# Designing a minibinder for a quinoa RNase H-like domain

The target was a reverse transcriptase RNase H-like domain-containing protein from Chenopodium quinoa, possibly represented by just one domain. The site spanned a largely nonpolar face of its strands, neighbouring helices and a loop.

Target sequence: MTPPLLSKTADGKSLQLYLAVSTQAVSAVLAREAESQQLPVYYISKTLLSVETRYSSLEKLVLALVVASRKIRHYFETHPIVVKTNYSVKVVLRRPELTG

Starting minibinder, 81 residues: GPPLLSKKEQKMAEKLLKSQQSDESGFPSVKIKIPKEFIENPNRKNIRKLKKIFRKELKKAARENGLAVDLELDDDDDDDD

Co-folded model of the target and the binder:
Amino acid sequence: MTPPLLSKTADGKSLQLYLAVSTQAVSAVLAREAESQQLPVYYISKTLLSVETRYSSLEKLVLALVVASRKIRHYFETHPIVVKTNYSVKVVLRRPELTG
Amino acid sequence: GPPLLSKKEQKMAEKLLKSQQSDESGFPSVKIKIPKEFIENPNRKNIRKLKKIFRKELKKAARENGLAVDLELDDDDDDDD
Repeated sequence: MTPPLLSKTADGKSLQLYLAVSTQAVSAVLAREAESQQLPVYYISKTLLSVETRYSSLEKLVLALVVASRKIRHYFETHPIVVKTNYSVKVVLRRPELTG
Repeated sequence: GPPLLSKKEQKMAEKLLKSQQSDESGFPSVKIKIPKEFIENPNRKNIRKLKKIFRKELKKAARENGLAVDLELDDDDDDDD
């Protein structure tokens, strides 16, 4: 018996949900962190309906999150879930007090 | 125990994780709780409502790290309260 790449999650420990979107699909990986590595626990993929393909990128990310929460609801109810995404979010590195 | 993922699914998951790991630039992680009605009925209106919640949580997380946040504009305006 080989050890599985997917380890059983520890109760109460944070899990990471990685979201990815494309023009035609959304996908998600539920992962846990072990020794600075991300180990996949679950994978979800959904081909978008025609109307969904026209959603904005942020709307597709939200859809991915909803799809994941339905598929792995148990983990959402029993673990803190930290959402991570490759969505292009511009974060301006400014300190509000320093700007004139 | 048995694997939770097929070989194909595991390969896809690993590919996704590797692509995301190259993007760990210190962007704040978002903790969010999804209301049940949005899970049960994911129509366009409920997706838009959850988008506003998600934007607010992104701004909150960025502020807690001392960053100003400019999110990309979506096709929906924010309707401002």

The binder began with its first helix across the target's strands, a short strand paired with target Val83, and its third helix against target Leu58 and Val62. Every structure and binding outcome here was computed; nothing was measured. Each mutant was made from, and compared with, the best design so far, called the parent. Substituted residues always belong to the binder.

## 1. Position 17

Methionine went in place of Leu17, a first-helix residue touching target Tyr18, Val29, Ala31, Gln38 and Pro40. Predicted binding was essentially unchanged, and the parent stayed. Methionine kept those contacts, probably because it is similarly nonpolar and close in size, while binder Gln21 gained a hydrogen bond to target Tyr18.

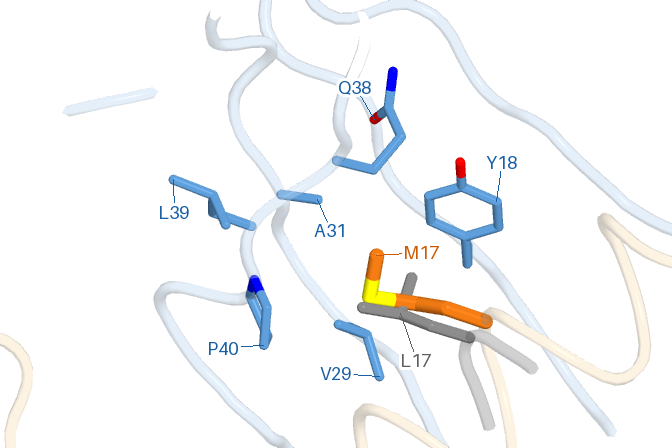
Methionine (orange) in place of Leu17 (gray), near target Tyr18, Val29 and Pro40 (blue). Here and below, any dashes link polar atoms that lie close in one sampled model; the text follows the consensus of the predictions, so the two can differ.

## 2. Positions 10, 13, 16 and 68

The first helix received isoleucine in place of Gln10, glutamate in place of Ala13 and isoleucine in place of Leu16; a loop received valine in place of Ala68. Gln10 had no lasting contact. Ala13 touched target Val29 and Pro40, Leu16 touched target Tyr18, Ala20, Ser27 and Val29, and Ala68 paired backbones with target Val92.

This mutant was predicted to bind far more weakly and could not be placed reliably. Burying a charge at 13 was one possible cause among several.

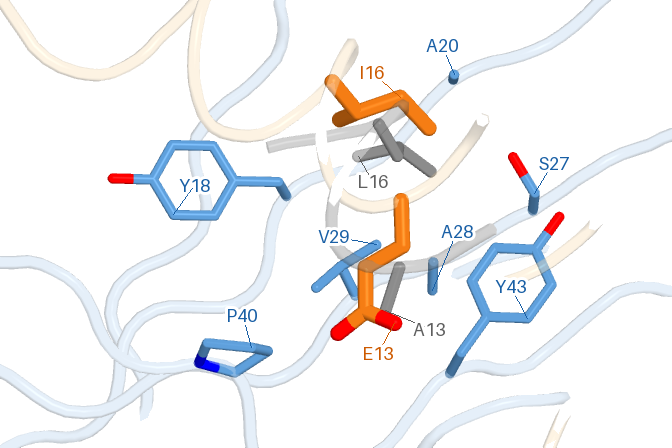
Isoleucine in place of Leu16 and glutamate in place of Ala13, near target Tyr18, Val29 and Pro40.

## 3. Positions 5, 30, 55 and 74

The substitutions were methionine in place of Leu5, threonine in place of Val30, glutamate in place of Arg55 and arginine in place of Asp74. Leu5, in a loop, lay against target Pro40, Tyr42 and Tyr43; Val30 made the strand pairing with target Val83. Arg55, in the third helix, touched target Leu58, and Asp74 grazed target Tyr87.

Together they were expected to hurt. The binding arrangement was uncertain, leaving the cause unresolved.

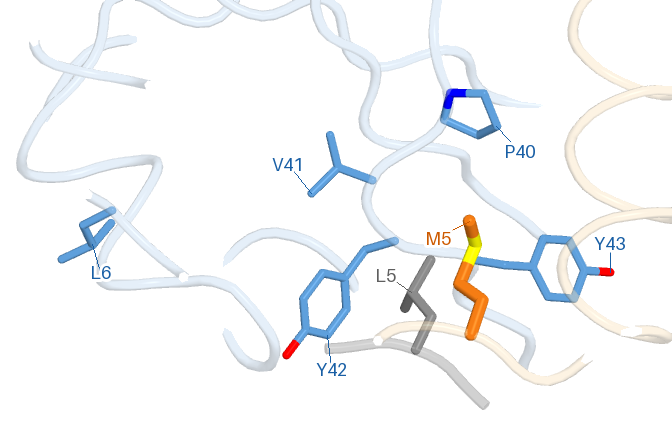
Methionine in place of Leu5, beside target Pro40, Tyr42 and Tyr43.

## 4. Positions 13, 32, 39 and 55

This mutant had serine in place of Ala13, glutamate in place of Ile32, leucine in place of Ile39 and glutamine in place of Arg55. On the target, Ala13 had met Val29 and Pro40, the strand residue Ile32 met Leu65, second-helix Ile39 met Ser69 and Arg70, and Arg55 met Leu58.

It was expected to be a much weaker binder, with no dependable model of the complex. Polar groups at the nonpolar contacts of 13 and 32 may have contributed.

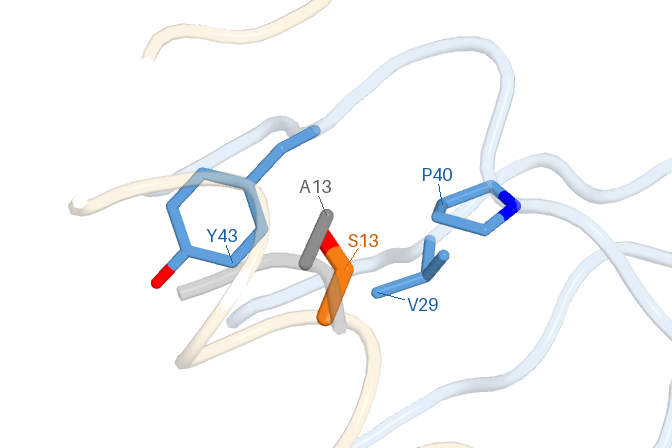
Serine in place of Ala13, near target Val29, Pro40 and Tyr43.

## 5. Position 3

Serine was put in place of Pro3, a loop residue without persistent target contact. The score barely moved, so the parent was retained. Serine also stayed clear of the target, which probably explained the tolerance, although binder Ser29 now touched target Lys84.

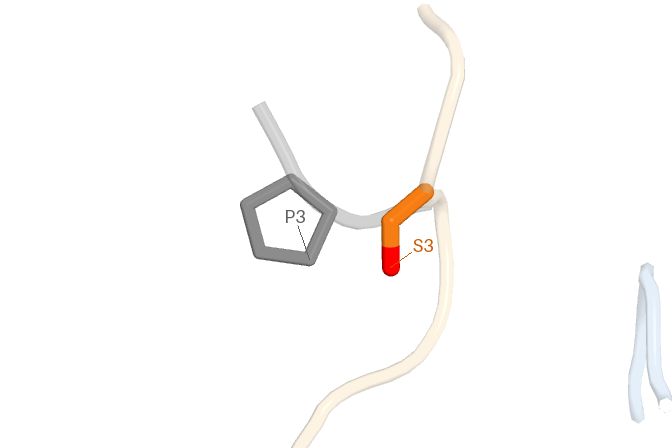
Serine in place of Pro3, with no target residue close enough to show.

## 6. Position 13

Valine took the place of Ala13, against target Val29 and Pro40. This was predicted to diminish binding sharply, and no convincing pose emerged. Valine is bulkier and less suited to helices than alanine, so the first helix may have needed a tiny methyl group here to lie close to the target.

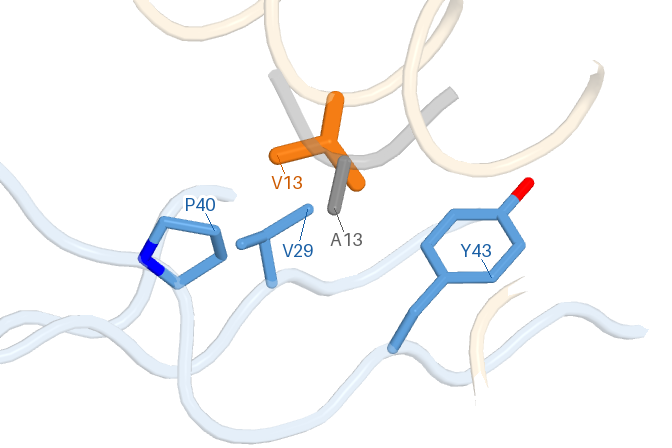
Valine in place of Ala13, facing target Val29 and Pro40.

## 7. Positions 30, 38, 70 and 72

Here there was alanine in place of Val30, lysine in place of Phe38, glutamate in place of Asp70 and glutamine in place of Glu72. Val30 paired with target Val83, and second-helix Phe38 brushed target Val66. The loop residues Asp70 and Glu72 lightly touched the target between Ser88 and Val92.

The mutant was far inferior by the score, and its placement was unreliable. Losing the aromatic ring at 38 might have loosened the binder's own core, but nothing isolated that effect.

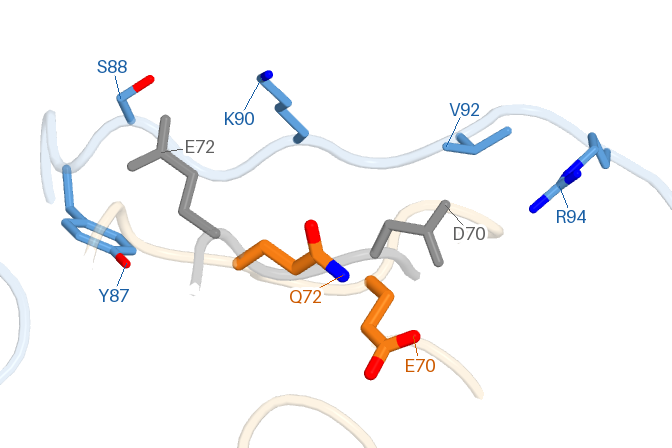
Glutamate in place of Asp70 and glutamine in place of Glu72, overlaid on the parent's pose near target Ser88, Lys90 and Val92.

## 8. Position 16

Tyrosine was tried in place of Leu16, which rested on target Tyr18, Ala20, Ser27 and Val29. Weaker binding was predicted, without a trustworthy pose. A broad, rigid ring probably fitted this patch less well than leucine.

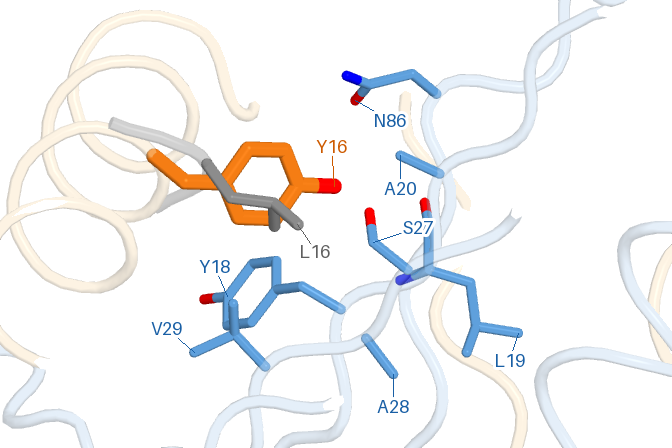
Tyrosine in place of Leu16, among target Tyr18, Ala20, Ser27 and Val29.

## 9. Position 54

The third helix received methionine in place of Phe54, which contacted target Leu58, Val62 and Val83. The substitution was expected to hurt, and the binder's position became uncertain. A slender, flexible chain may have filled this nonpolar hollow less fully than the ring.

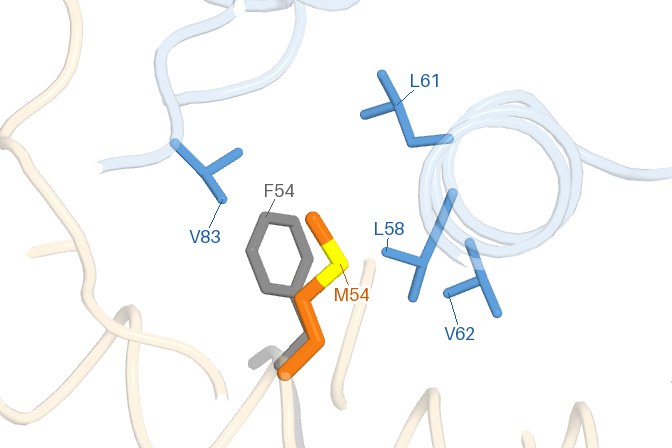
Methionine in place of Phe54, near target Leu58, Val62 and Val83.

## 10. Position 75

Leucine went in place of Asp75, which skimmed target Ser56 from the acidic tail. The mutant was expected to be a weaker binder and had no well-defined pose. So marginal a contact did not explain the loss.

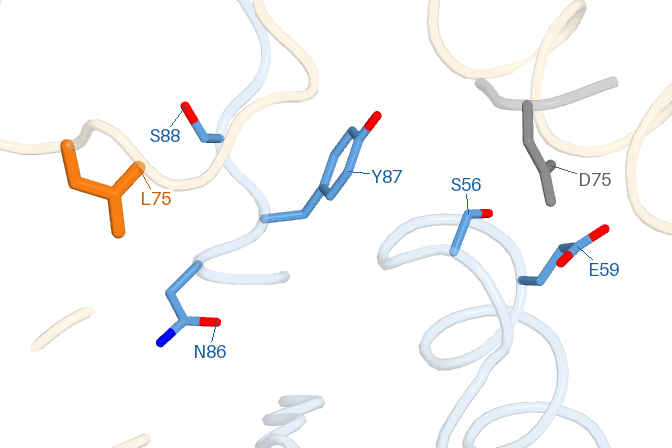
Leucine in place of Asp75, overlaid on the parent's pose near target Ser56, Glu59 and Tyr87.

## 11. Positions 2, 17, 20 and 70

This mutant combined aspartate in place of Pro2, isoleucine in place of Leu17, isoleucine in place of Gln20 and proline in place of Asp70. Pro2 had no regular contact, Leu17 covered the patch around target Tyr18 and Val29, and Asp70 grazed target Lys90 to Val92. Gln20, in the first helix, touched target Tyr18, Thr85 and Asn86 and hydrogen-bonded to the backbones of target Leu19 and Asn86.

It was predicted to bind far more tightly and became the parent. Asp2 remained free, Ile17 kept target Tyr18, Val29 and Gln38, Ile20 lay against target Tyr18, Leu19 and Lys84 to Asn86, and Pro70 met target Tyr87.

The pose shifted too. Binder Val30 switched its pairing from target Val83 to Thr85, binder Ser19 and Ser25 gained hydrogen bonds to target Asn86, and binder Ile39 left target Ser69 and Arg70. Nonpolar packing at 20 and a stiffer loop at 70 may have favored this arrangement, but the credit belonged to the set.

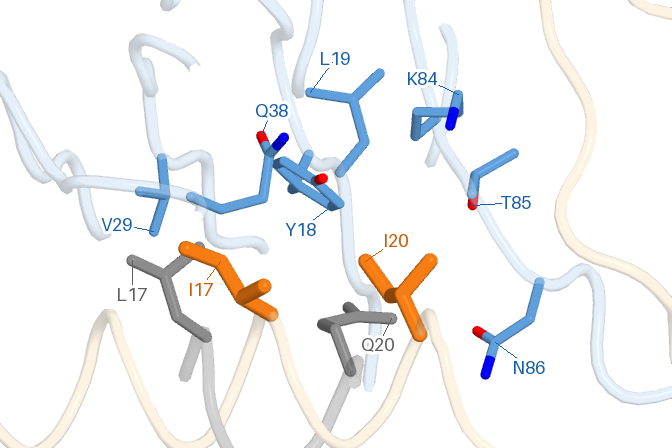
Isoleucines in place of Gln20 and Leu17, near target Tyr18, Val29, Thr85 and Asn86.

## 12. Position 67

Alanine was put in place of Leu67, a loop residue that no longer had steady target contact. A large drop in binding was predicted. Alanine made no lasting contact either, yet binder Val30 slipped back to target Val83, and the hydrogen bonds from binder Ser19 and Ser25 to target Asn86 vanished. Leucine may have braced the binder's fold in the parent's arrangement.

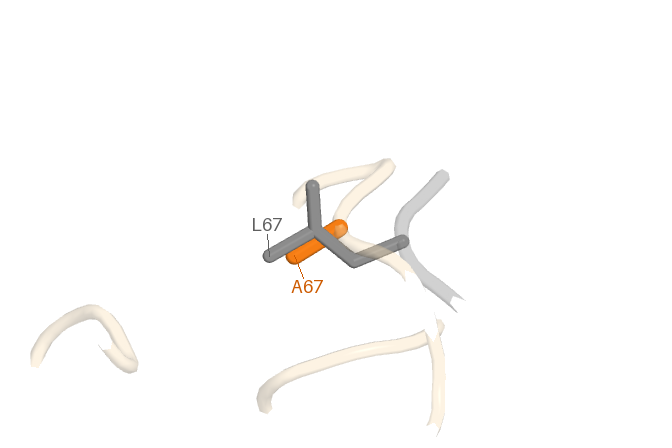
Alanine in place of Leu67, with the parent overlaid on the new pose and no target residue near enough to show.

## 13. Positions 16, 29, 67 and 73

The mutant carried alanine in place of Leu16, threonine in place of Ser29, valine in place of Leu67 and methionine in place of Leu73. Leu16 occupied its patch by target Tyr18 and Val29. In the loops, Ser29 brushed target Lys84 and Thr85, Leu67 lacked target contact, and Leu73 touched target Leu58 and Tyr87.

These were expected to hurt badly. Thr29 packed against target Lys84, but Ala16 only grazed target Val29, and neither Val67 nor Met73 held a contact. The bonds from binder Ser19 and Ser25 to target Asn86 disappeared again. Reduced nonpolar packing probably contributed.

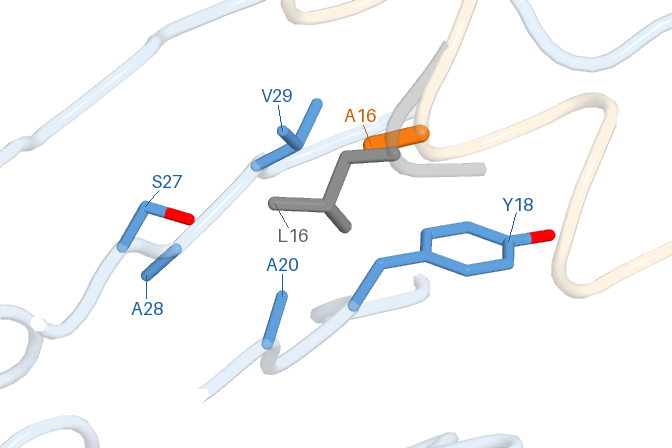
Alanine in place of Leu16, opposite target Tyr18, Ala20, Ser27 and Val29.

## 14. Position 31

The binder's strand received glutamate in place of Lys31, which lay against target Val82 and Lys84. This was predicted to boost binding, and the mutant became the parent. Glutamate kept both contacts, and binder Glu14 now touched target Pro40. Reversing the charge probably relieved repulsion from target Lys84, though no salt bridge appeared.

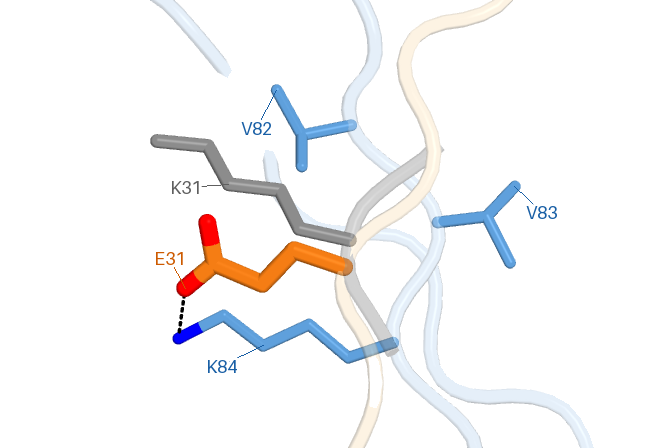
Glutamate in place of Lys31, beside target Val82 and Lys84.

## 15. Positions 13, 16, 55 and 70

The substitutions were leucine in place of Ala13, glutamate in place of Leu16, lysine in place of Arg55 and alanine in place of Pro70. Ala13 and Leu16 flanked target Val29, Arg55 touched target Leu58, and Pro70 touched target Tyr87.

The mutant was expected to be a far weaker binder, and its pose was unresolved. Crowding at 13 and a buried charge at 16 were both plausible causes.

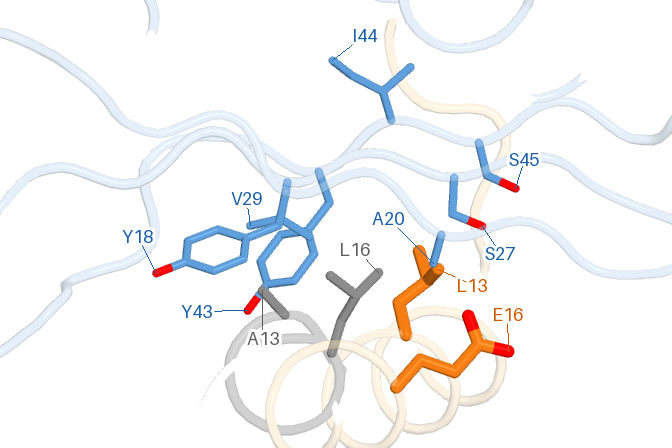
Glutamate in place of Leu16 and leucine in place of Ala13, near target Tyr18, Val29 and Tyr43.

## 16. Positions 33, 47, 50 and 70

This mutant had isoleucine in place of Lys33, valine in place of Ile47, isoleucine in place of Leu50 and valine in place of Pro70. On the target, the strand residue Lys33 grazed Ile81, third-helix Ile47 and Leu50 met Val66 and Leu65 respectively, and Pro70 met Tyr87.

By the score it was much inferior. Ile33 lost contact, Val47 only skimmed target Val62, Ile50 moved to that same valine, and Val70 met target Val92. Binder Ile34 and Phe38 also left target Val83 and Leu65, respectively. Side-chain shape apparently mattered even among nonpolar residues.

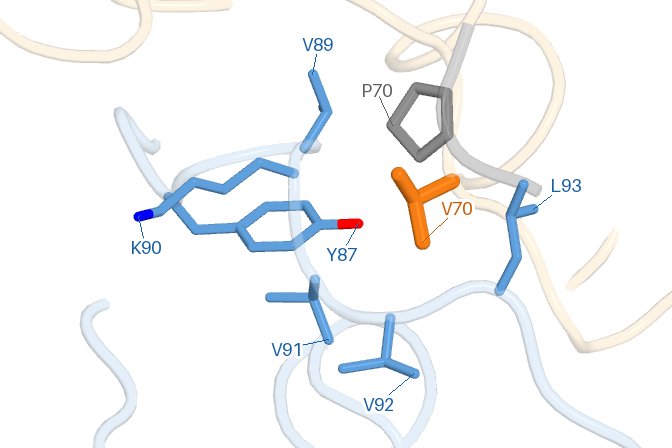
Valine in place of Pro70, near target Tyr87 and Val92.

## 17. Positions 24, 25, 39 and 72

Prolines went in place of the loop residues Glu24 and Ser25, with tyrosine in place of Ile39 and aspartate in place of Glu72. Glu24 was free, and Ser25 hydrogen-bonded to target Asn86. Ile39 touched target Phe76 and made a backbone hydrogen bond to target Arg73. Glu72 hydrogen-bonded to target Ser56, Tyr87 and the Leu58 backbone.

The combination was predicted to diminish binding greatly. Tyr39 preserved its contacts, but neither proline engaged the target, and Asp72 kept only the bond to target Tyr87. The pose shifted, breaking binder Val30's pairing with target Thr85. Proline's lack of a hydrogen-bond donor and aspartate's shorter reach may both have mattered.

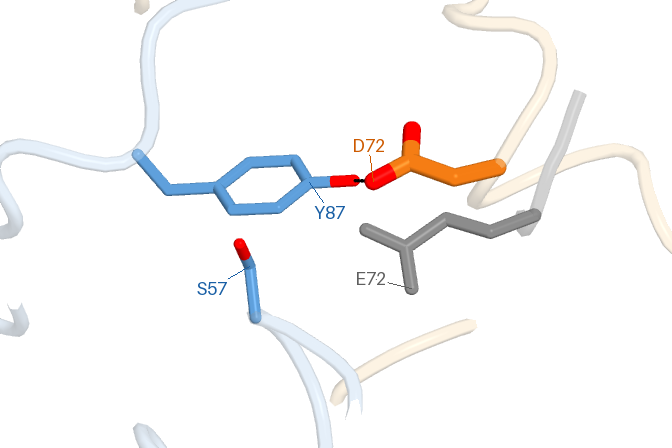
Aspartate in place of Glu72 near target Ser57 and Tyr87, with the parent overlaid on the new pose.

## 18. Position 16

Arginine was tried in place of Leu16, on target Tyr18, Ala20, Ser27 and Val29. The mutant was predicted to bind much more weakly. Arginine still touched target Ala20 and Val29 and hydrogen-bonded to target Ser27, but left target Tyr18. Elsewhere, binder Phe38 and Glu72 lost packing against target Leu65 and Leu58, respectively. The new bond apparently could not replace leucine's compact nonpolar fit.

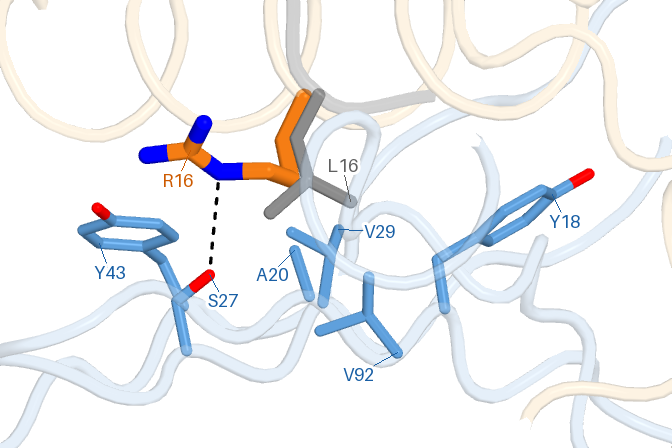
Arginine in place of Leu16, among target Tyr18, Ala20, Ser27 and Val29.

## What the predictions favored

The best design was mutant 14, carrying Asp2, Ile17, Ile20, Glu31 and Pro70. It had a confidently modelled interface and was predicted to bind far more tightly than the start.

Final sequence: GDPLLSKKEQKMAEKLIKSIQSDESGFPSVEIKIPKEFIENPNRKNIRKLKKIFRKELKKAARENGLAVPLELDDDDDDDD

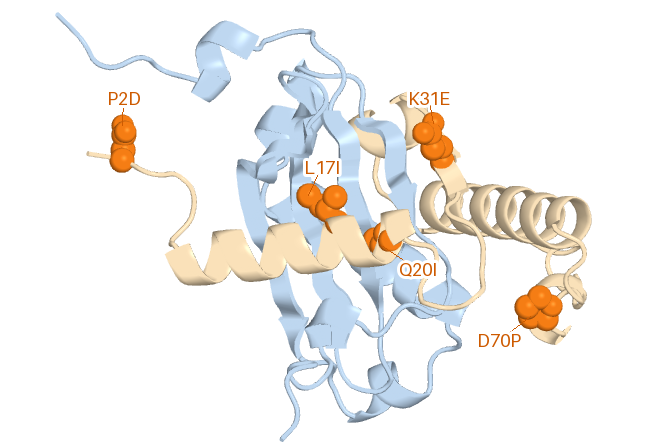
The final complex, with the target pale blue, the binder pale orange and substituted side chains as orange spheres.

Against the target's strands, the predictions favored a closely fitted first helix: alanine at binder position 13, leucine at 16, and nonpolar chains at 17 and 20. Against the target's helices, they favored the ring of binder Phe54, accompanied by Phe38, Ile47 and Leu50, which were varied only in combinations.

The favored pose paired binder Val30 and Ile32 with the backbones of target Thr85 and Val83, and an acid at binder position 31 suited target Lys84. Binder Ser25 bonded to target Asn86, while binder Pro70, Glu72 and Leu73 gathered around target Tyr87, though their separate contributions were not isolated.

The predictions argued against enlarging binder Ala13, putting a ring or charge at 16, shortening the polar reach of Glu72, or trimming Leu67, which seemed to matter without touching the target.